Editing an antibody Fv against a Verrucomicrobiota response regulator

The target was a response regulator from Verrucomicrobiota, possibly a single domain of the protein: MALQAGFVWDARVNHLPVIAILDDEPKLRKALRRLLVAHGFAVVTFEHGDDLILALSAQPLDCLLLDLHMESTNGFDVLEAIAARGITTPVVVITGHGEPDIASRVMAMGASSYLNKPVDESSLLAAIGEAIGTRSSSWKPPL

The starting Fv, numbered sequentially along its heavy (H:) and light (L:) chains, was: VH: QVQLVQSGAEVKKPGSSVKVSCKASGYDFDDYSMHWVRQAPGQGLEWMGWINIENGITQYNEKFKGRVTITADKSTSTAYMELSSLRSEDTAVYYCARDSKRDSYWGQGTTVTVSS VL: DIQMTQSPSSLSASVGDRVTITCKASQNVLSFLAWYQQKPGKAPKSLISSASNLQSGVPSRFSGSGSGTDFTLTISSLQPEDFATYFCQQRSVAPFTFGQGTKVEIK

In silico complex, binder last:
Amino acid sequence: MALQAGFVWDARVNHLPVIAILDDEPKLRKALRRLLVAHGFAVVTFEHGDDLILALSAQPLDCLLLDLHMESTNGFDVLEAIAARGITTPVVVITGHGEPDIASRVMAMGASSYLNKPVDESSLLAAIGEAIGTRSSSWKPPL
Amino acid sequence: QVQLVQSGAEVKKPGSSVKVSCKASGYDFDDYSMHWVRQAPGQGLEWMGWINIENGITQYNEKFKGRVTITADKSTSTAYMELSSLRSEDTAVYYCARDSKRDSYWGQGTTVTVSS
Amino acid sequence: DIQMTQSPSSLSASVGDRVTITCKASQNVLSFLAWYQQKPGKAPKSLISSASNLQSGVPSRFSGSGSGTDFTLTISSLQPEDFATYFCQQRSVAPFTFGQGTKVEIK
Repeated sequence: MALQAGFVWDARVNHLPVIAILDDEPKLRKALRRLLVAHGFAVVTFEHGDDLILALSAQPLDCLLLDLHMESTNGFDVLEAIAARGITTPVVVITGHGEPDIASRVMAMGASSYLNKPVDESSLLAAIGEAIGTRSSSWKPPL
Repeated sequence: QVQLVQSGAEVKKPGSSVKVSCKASGYDFDDYSMHWVRQAPGQGLEWMGWINIENGITQYNEKFKGRVTITADKSTSTAYMELSSLRSEDTAVYYCARDSKRDSYWGQGTTVTVSS
Repeated sequence: DIQMTQSPSSLSASVGDRVTITCKASQNVLSFLAWYQQKPGKAPKSLISSASNLQSGVPSRFSGSGSGTDFTLTISSLQPEDFATYFCQQRSVAPFTFGQGTKVEIK
């Protein structure tokens, strides 16, 4: 059974935090992967939530970037599944549609933070670092 | 156009292994996961496992624990499923499927017959 | 493993009929549920993902509903090409188990 999650094992040996990205657009997944790899993260990407939930059940991840589309119910189901299963992976939600009740909804469902597109590099990296750091310290300030 | 083309039918003896291939074309192979599903004669569908092509993460149905291995070769855009220690109840049609939120594509199926 | 139970196991219907197939999960699968159509000698074809999301190229007469443990596939006006076997699949917890299938036949 040695290396079913070989990339996750390699990242743990190399002391890199592992960031999961859920986004159904290949170009956006590749762009986010490139950015995060350049800043010292190991990255795994998923096209839809079924596969992400499968991976979360098999191995720990340090943070999830959830690129939430207005018409996607799969992203909200991912948040619900994480909460229902007691998974402690912090979630940073990003969306291109800044409706006010979406932010309240994802935070109530347990998201660590919520970012509207366009998200600049420093804001995204800060949100990820804060999410990972809060999990390590077991303290999270209010938004 | 997206296509998944599987290797041809196989006849195997009990105790041997089979490796079914699934060659993808018409899209960037690394962008999507691949699932494997089988169907025994007169039976329903059975999920065998999947692979995330980009990073090599796999997960298998525990029913097949130790007997199934799913791999991919990015250079040939080909996924593989290997089933070892074959038994007569492994006689089935084996399918690969590319999973997507809006689009799903299945290979044509590979018939594996296990007989003495 | 999550058991998926379809009802009915088979049905006979005429062209133009409204057809309803149900799928019950042994535990909560949220909306992680897919529907498939399979004709004899062919690979399955995906119809619905995430309980209600119609797949590309699937006619609008197909719809899916439900969440949690109880799910429904509806064909609003059955067409000759819809005579097939239909499967649900939960995709919440590995292994991703299928229902036993529902065969839709010409009356």

All structures and outcomes described here were predicted by a model, and none was tested experimentally.

The first variant, H:S100R + L:S50T, had lower predicted affinity than the starting design, which remained the current lead. In CDR-H3, H:Ser100 had grazed target residues Glu47 and His48 (target residues carry no prefix), whereas the arginine made a backbone hydrogen bond to His48. In CDR-L2, L:Ser50 had lain near Thr73 and Asn74, and the threonine bonded to the backbone of Ser72. H:Arg102 also gained a salt bridge to Glu71. These added contacts did not explain the loss.

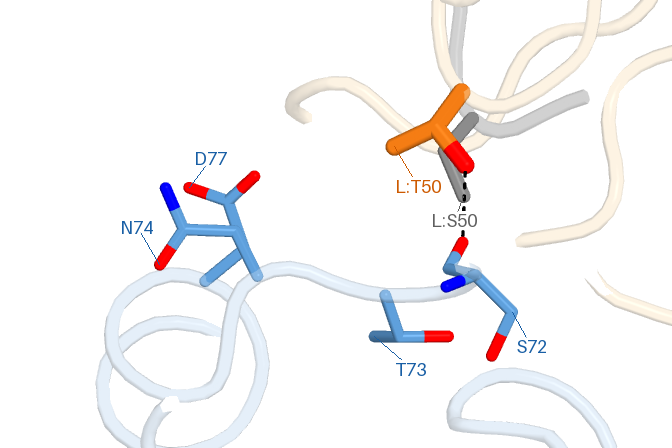
L:S50T beside target Ser72, Thr73, Asn74 and Asp77, with the old side chain gray, the new one orange and target residues blue. The close-ups each come from a single predicted structure, whose polar contacts are dashed; the text goes by what most predictions agree on, which may be fewer bonds.

The predicted outcome of H:E54R + H:K101Q for target engagement was a large loss. H:Glu54 in CDR-H2 had formed a salt bridge with Arg33 and hydrogen bonds with Thr45, while H:Lys101 in CDR-H3 had paired with Asp24 and bonded to Ser72. The variant could not be placed reliably on the target. Setting an arginine opposite Arg33 and removing the charge that met Asp24 were both plausible causes.

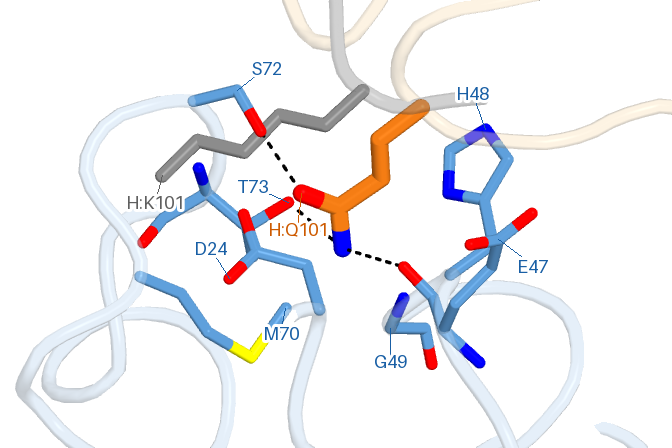
H:K101Q with target residues including Asp24, Glu47, His48 and Ser72.

By the model's reckoning, H:D31Y + L:R91F was a far weaker binder than the current lead. H:Asp31 in CDR-H1 had contacted Pro26 and Arg29 and formed a salt bridge with Lys30, and L:Arg91 in CDR-L3 had formed one with Asp50. No dependable complex emerged, perhaps because neither aromatic ring could replace a charge pair.

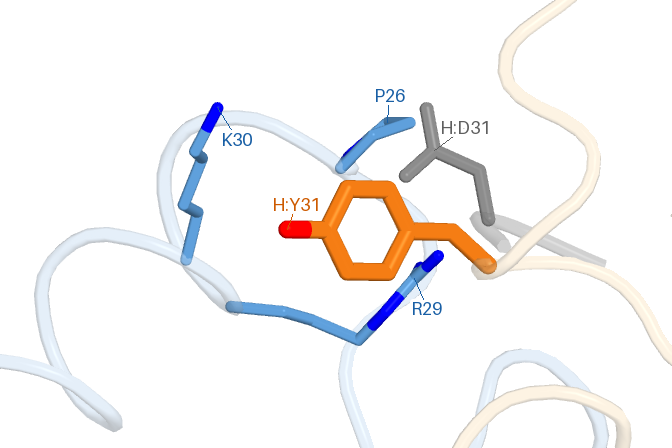
H:D31Y near target Pro26, Arg29 and Lys30.

The model suggested that H:T58N did not appreciably affect recognition of the target. This CDR-H2 threonine had no persistent contact, and asparagine only brushed Gln4. The position appeared too peripheral for an exchange of small polar side chains to matter, and the edit was not kept.

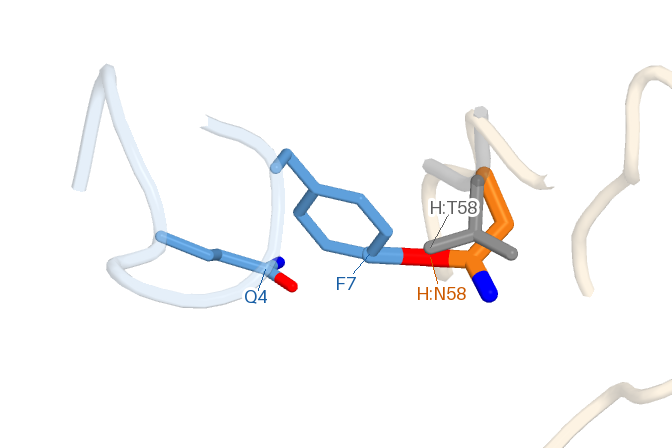
H:T58N near target Gln4 and Phe7.

The modelled grip of H:G56P + L:F32N on the target loosened. L:Phe32 in CDR-L1 had rested against Asp50, Ile53, Asp77, Val78 and Ala81, a helical surface with a hydrophobic center, but asparagine only skimmed the aspartates. In CDR-H2, H:Gly56 had made no steady contact. Proline there grazed Ala5 and Gly6, while nearby H:Glu54 lost its packing and backbone bond with Thr45. Either the missing ring or a constrained loop could have been responsible.

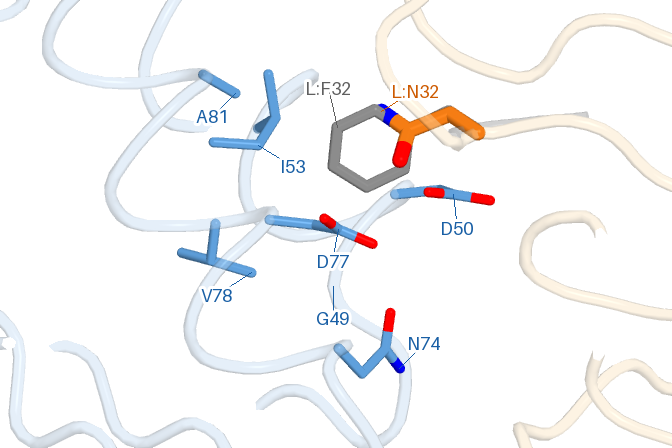
L:F32N with target residues including Asp50, Ile53, Asp77, Val78 and Ala81.

L:R91H + L:A94M pushed predicted binding sharply downward. Within CDR-L3, L:Arg91 had paired with Asp50, and L:Ala94 had lightly touched Leu54. The model found no convincing arrangement for this variant. Histidine, being shorter than arginine and mostly uncharged, was probably a poor partner for Asp50, although crowding by methionine could not be excluded.

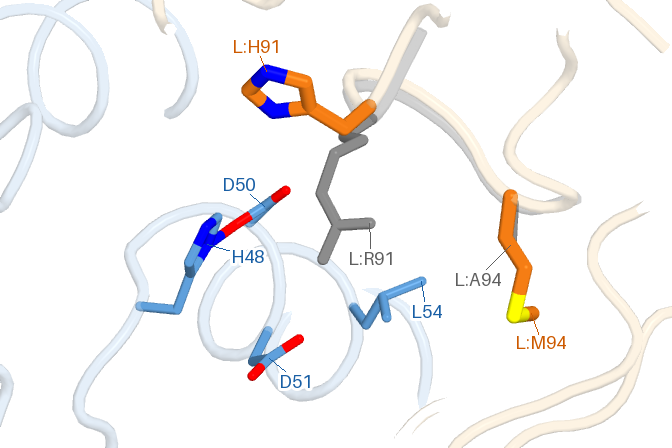
L:R91H + L:A94M near target His48, Asp50, Asp51 and Leu54.

Predicted affinity for H:D99N + L:V93Y improved, and this variant became the current lead. H:Asp99 in CDR-H3 had made only glancing contact with Glu47 and His48, whereas asparagine hydrogen-bonded to His48, Asp50 and Asp51. In CDR-L3, tyrosine packed against Arg85, which valine had scarcely reached. L:Arg91 also gained a salt bridge to Asp51. Exchanging a carboxylate for an amide plausibly relieved repulsion from this acidic patch, but the two edits shared the result.

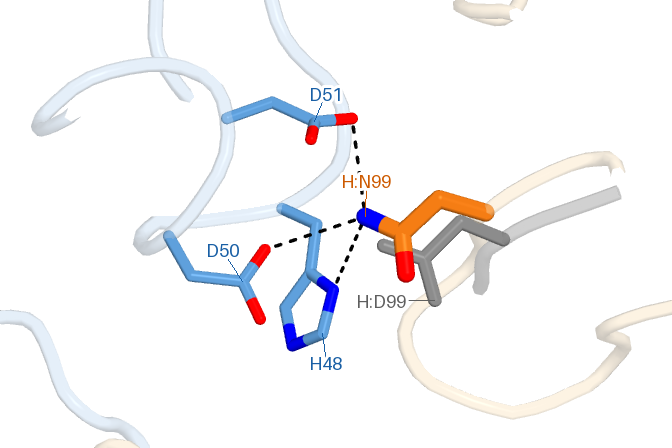
H:D99N with target His48, Asp50 and Asp51.

For L:S31D + L:N53V, the computed outcome was essentially no change in engagement. L:Ser31 in CDR-L1 had hydrogen-bonded to Asp77, and the aspartate instead lay against it, bringing like charges together. Position L:53 in CDR-L2 made no lasting contact with either side chain. The contacts did not show why the apparent repulsion was tolerated, and neither edit was retained.

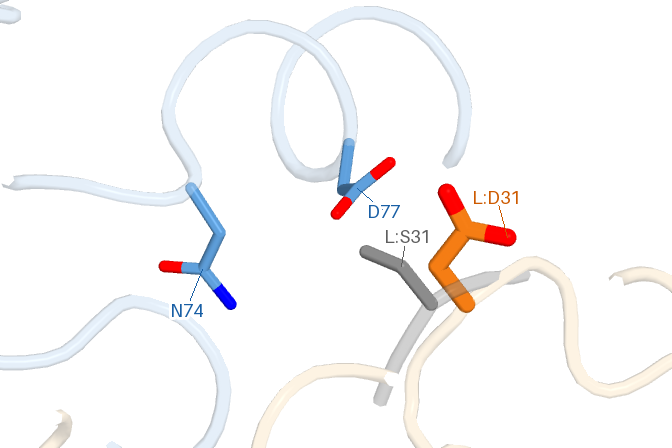
L:S31D near target Asn74 and Asp77.

The model rated L:R91N a much weaker binder than the current lead. Asparagine still touched Asp50 and hydrogen-bonded to it, but the salt bridges to Asp50 and Asp51 were gone. H:Asn99 also lost its bond to Asp50, and new bonds from H:Ser33 to Glu47 did not compensate. This edit isolated the arginine, and suggested that the paired aspartates needed a long, positively charged partner.

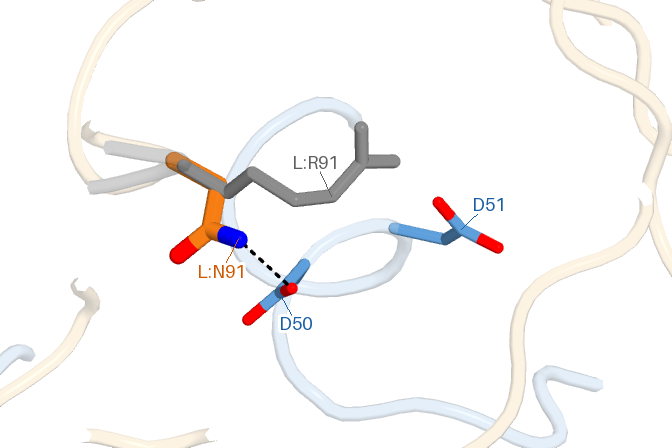
L:R91N facing target Asp50 and Asp51.

According to the model, L:Y93I left recognition of the target about the same, and it was not adopted. Isoleucine made only slight contact with Arg85, against which the tyrosine had packed. That packing therefore seemed to contribute little.

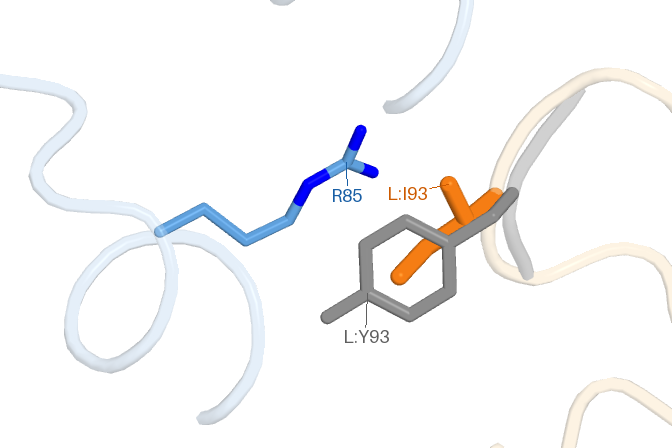
L:Y93I beside target Arg85.

With L:Y93Q, the predicted grip neither tightened nor loosened, and the tyrosine stayed. Glutamine also gave up most of the contact with Arg85. Elsewhere, H:Glu54 regained packing against Thr45, and H:Asn99 lost its bonds to His48 and Asp50. The tolerance at L:93 pointed to H:D99N as the likelier source of the earlier gain, perhaps more through removal of charge than through any particular bond, although that edit was never tested alone.

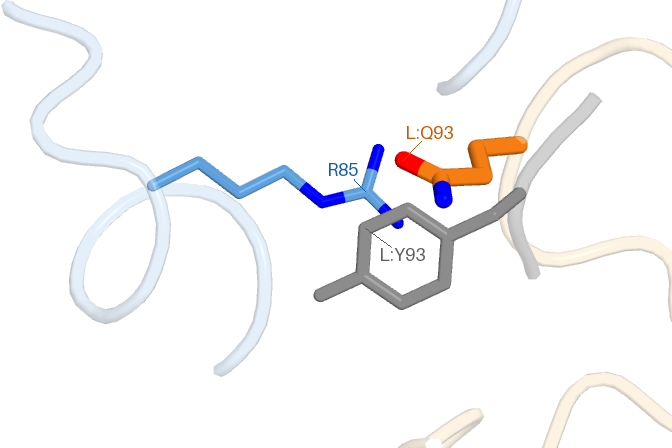
L:Y93Q beside target Arg85.

L:L30N + L:R91H drove computed binding far downward. L:Leu30 in CDR-L1 had lain along the helix bearing Asp77, Glu80 and Ala81, and L:Arg91 had bridged Asp50 and Asp51. The variant yielded no trustworthy binding geometry. Because replacing the arginine alone had already been so costly, the result said little about the leucine.

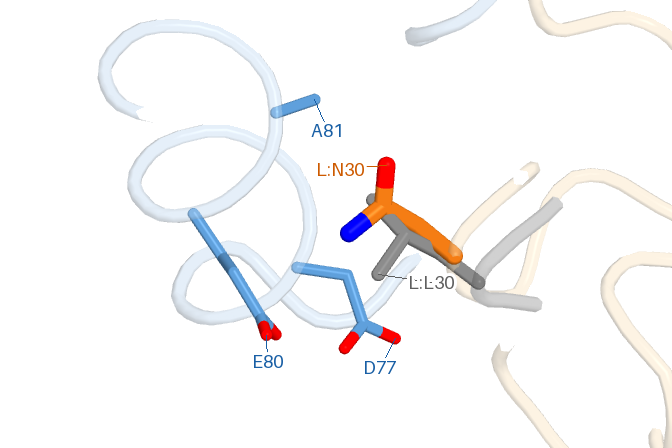
L:L30N near target Asp77, Glu80 and Ala81.

Predicted affinity for H:Y32I + L:S50R was compromised. H:Tyr32 in CDR-H1 had packed against Glu47, a contact that isoleucine did not maintain. L:Ser50, which bonded to His48 in the current lead, gave way to an arginine lying against Asn74. H:Asn99 and H:Lys101 also lost hydrogen bonds around Glu47, His48 and Asp50. Either edit might have disturbed the fit against this stretch of the target.

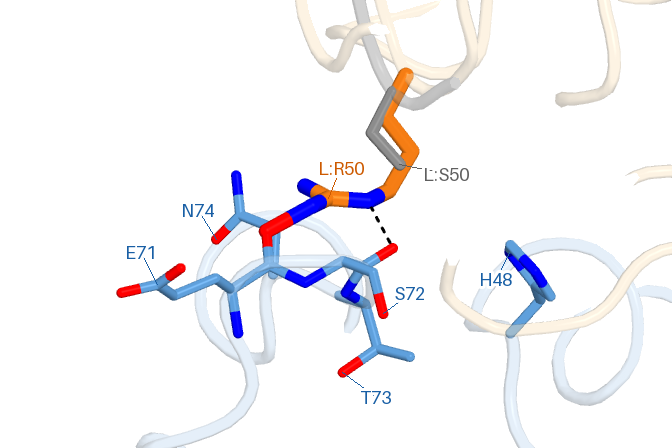
L:S50R with target residues including His48, Glu71, Ser72 and Asn74.

The modelled outcome of H:E54Q for target engagement was an improvement, and the edit joined the current lead. Glutamate had formed a salt bridge with Arg33, packed against Val44 and bonded to the side chain and backbone of Thr45, in a target strand. Glutamine kept the Thr45 bonds, packed against that residue and hydrogen-bonded to Arg33. H:Asp31 gained a salt bridge to Arg29, while H:Asn99 lost its bond to Asp50. An amide, which both donates and accepts hydrogen bonds, may have suited the strand edge well enough to outweigh the lost charge pair.

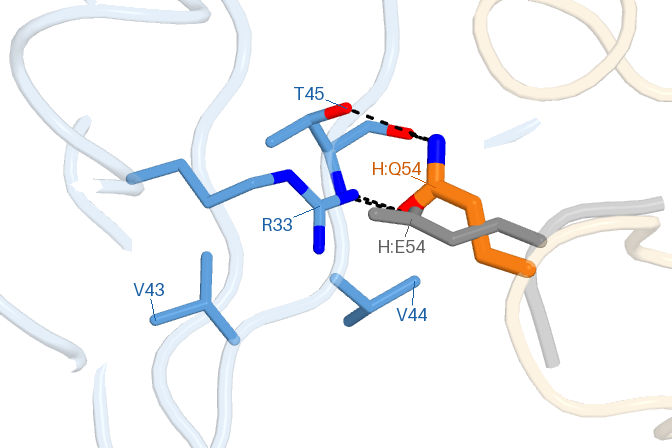
H:E54Q with target Arg33, Val43, Val44 and Thr45.

By the model's estimate, L:S49P bound more weakly than the current lead. This framework serine, just before CDR-L2, had only brushed His48, and proline made no stable contact. However, L:Ser50 lost the hydrogen bond it now made to Asn74, and L:Phe32 lost its packing against Val78. Proline restricts the backbone and lacks an amide hydrogen, so it probably acted by displacing neighboring residues.

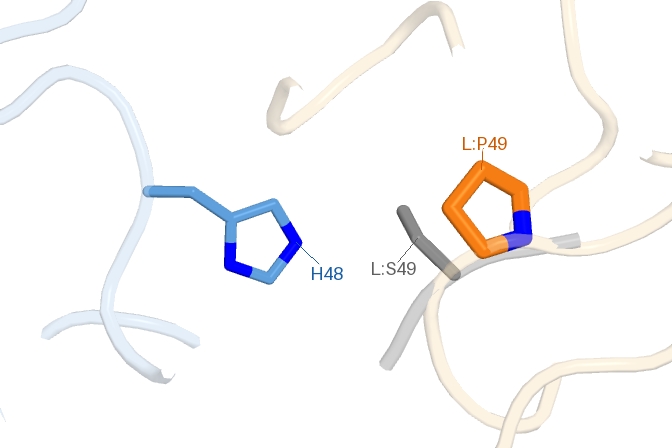
L:S49P near target His48.

The model indicated that H:I57Y had no real effect on recognition, and it was not carried forward. H:Ile57 in CDR-H2 had rested against the target's Gln59, and the larger tyrosine reached Ala58 as well. Meanwhile, H:Asp31 lost its salt bridge to Lys30. The extra contact may have been offset, or may simply have mattered little.

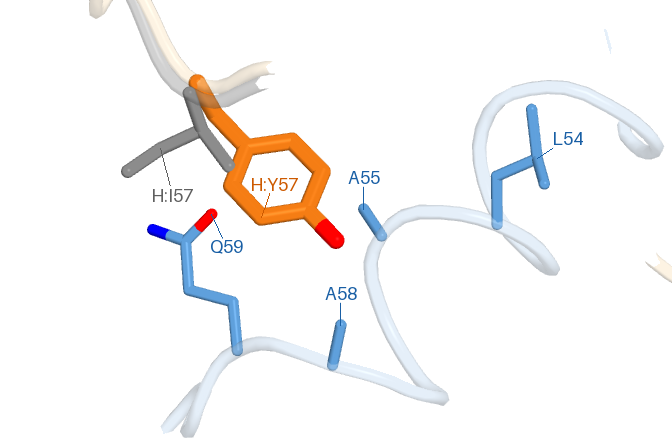
H:I57Y near target Leu54, Ala55, Ala58 and Gln59.

The predicted grip of H:I57R + L:S50Y loosened. Arginine packed against the target's Gln59 as isoleucine had. Tyrosine traded the serine's bond to Asn74 for packing against His48, Gly49 and Asn74 and hydrogen bonds to His48 and the Gly49 backbone. Elsewhere, H:Asp31 lost its salt bridge to Arg29, and H:Asn55 lost its bond to the target's Gln59. The broader contact at L:50 thus came with weakened contacts in the heavy chain, but neither edit could be singled out.

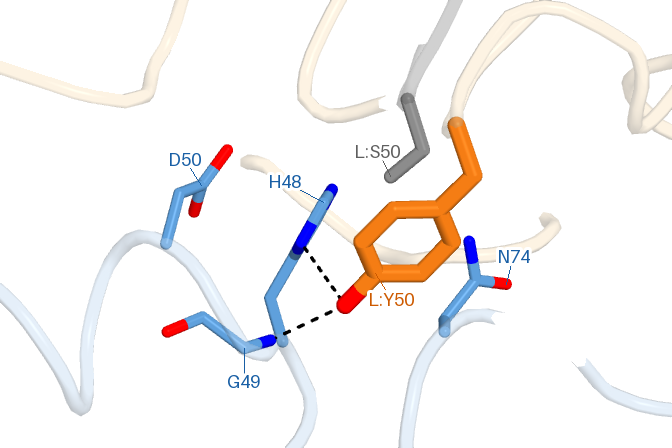
L:S50Y with target His48, Gly49, Asp50 and Asn74.

The best design overall carried H:E54Q + H:D99N + L:V93Y. It had a confidently modelled interface and was predicted to bind far better than the starting Fv.

Its sequence was: VH: QVQLVQSGAEVKKPGSSVKVSCKASGYDFDDYSMHWVRQAPGQGLEWMGWINIQNGITQYNEKFKGRVTITADKSTSTAYMELSSLRSEDTAVYYCARNSKRDSYWGQGTTVTVSS VL: DIQMTQSPSSLSASVGDRVTITCKASQNVLSFLAWYQQKPGKAPKSLISSASNLQSGVPSRFSGSGSGTDFTLTISSLQPEDFATYFCQQRSYAPFTFGQGTKVEIK

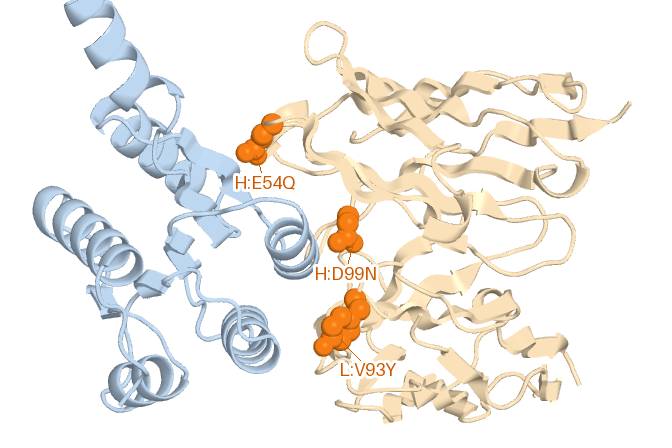
The final complex, with the target pale blue, the binder pale orange and the side chains that differ from the start as orange spheres.

Above all, the predictions favored arginine at L:91, opposite Asp50 and Asp51. Every variant lacking it fared far worse, even when a hydrogen bond to Asp50 remained. They also favored glutamine over glutamate at H:54, against Thr45 and Arg33, and probably asparagine over aspartate at H:99, beside the acidic patch.

Around these positions, the favored design kept an aromatic ring at L:32 against Ile53 and Val78, and another at H:32 against Glu47. It also kept a positive charge at H:101 for Asp24 and a negative charge at H:31 for Arg29 and Lys30. These four residues were replaced only alongside other edits, so their individual importance was less certain. H:Trp50 and L:Phe96 covered Leu54 but were never varied.

The predictions disfavored proline at L:49, and every variant that enlarged L:Ser50 fared worse, though each carried a second edit. Position L:93 accepted aromatic, aliphatic and polar side chains alike, and tyrosine at H:57 or asparagine at H:58 made little difference. On this target, the model favored matching charge and hydrogen-bonding groups at the central sites over simply adding contact.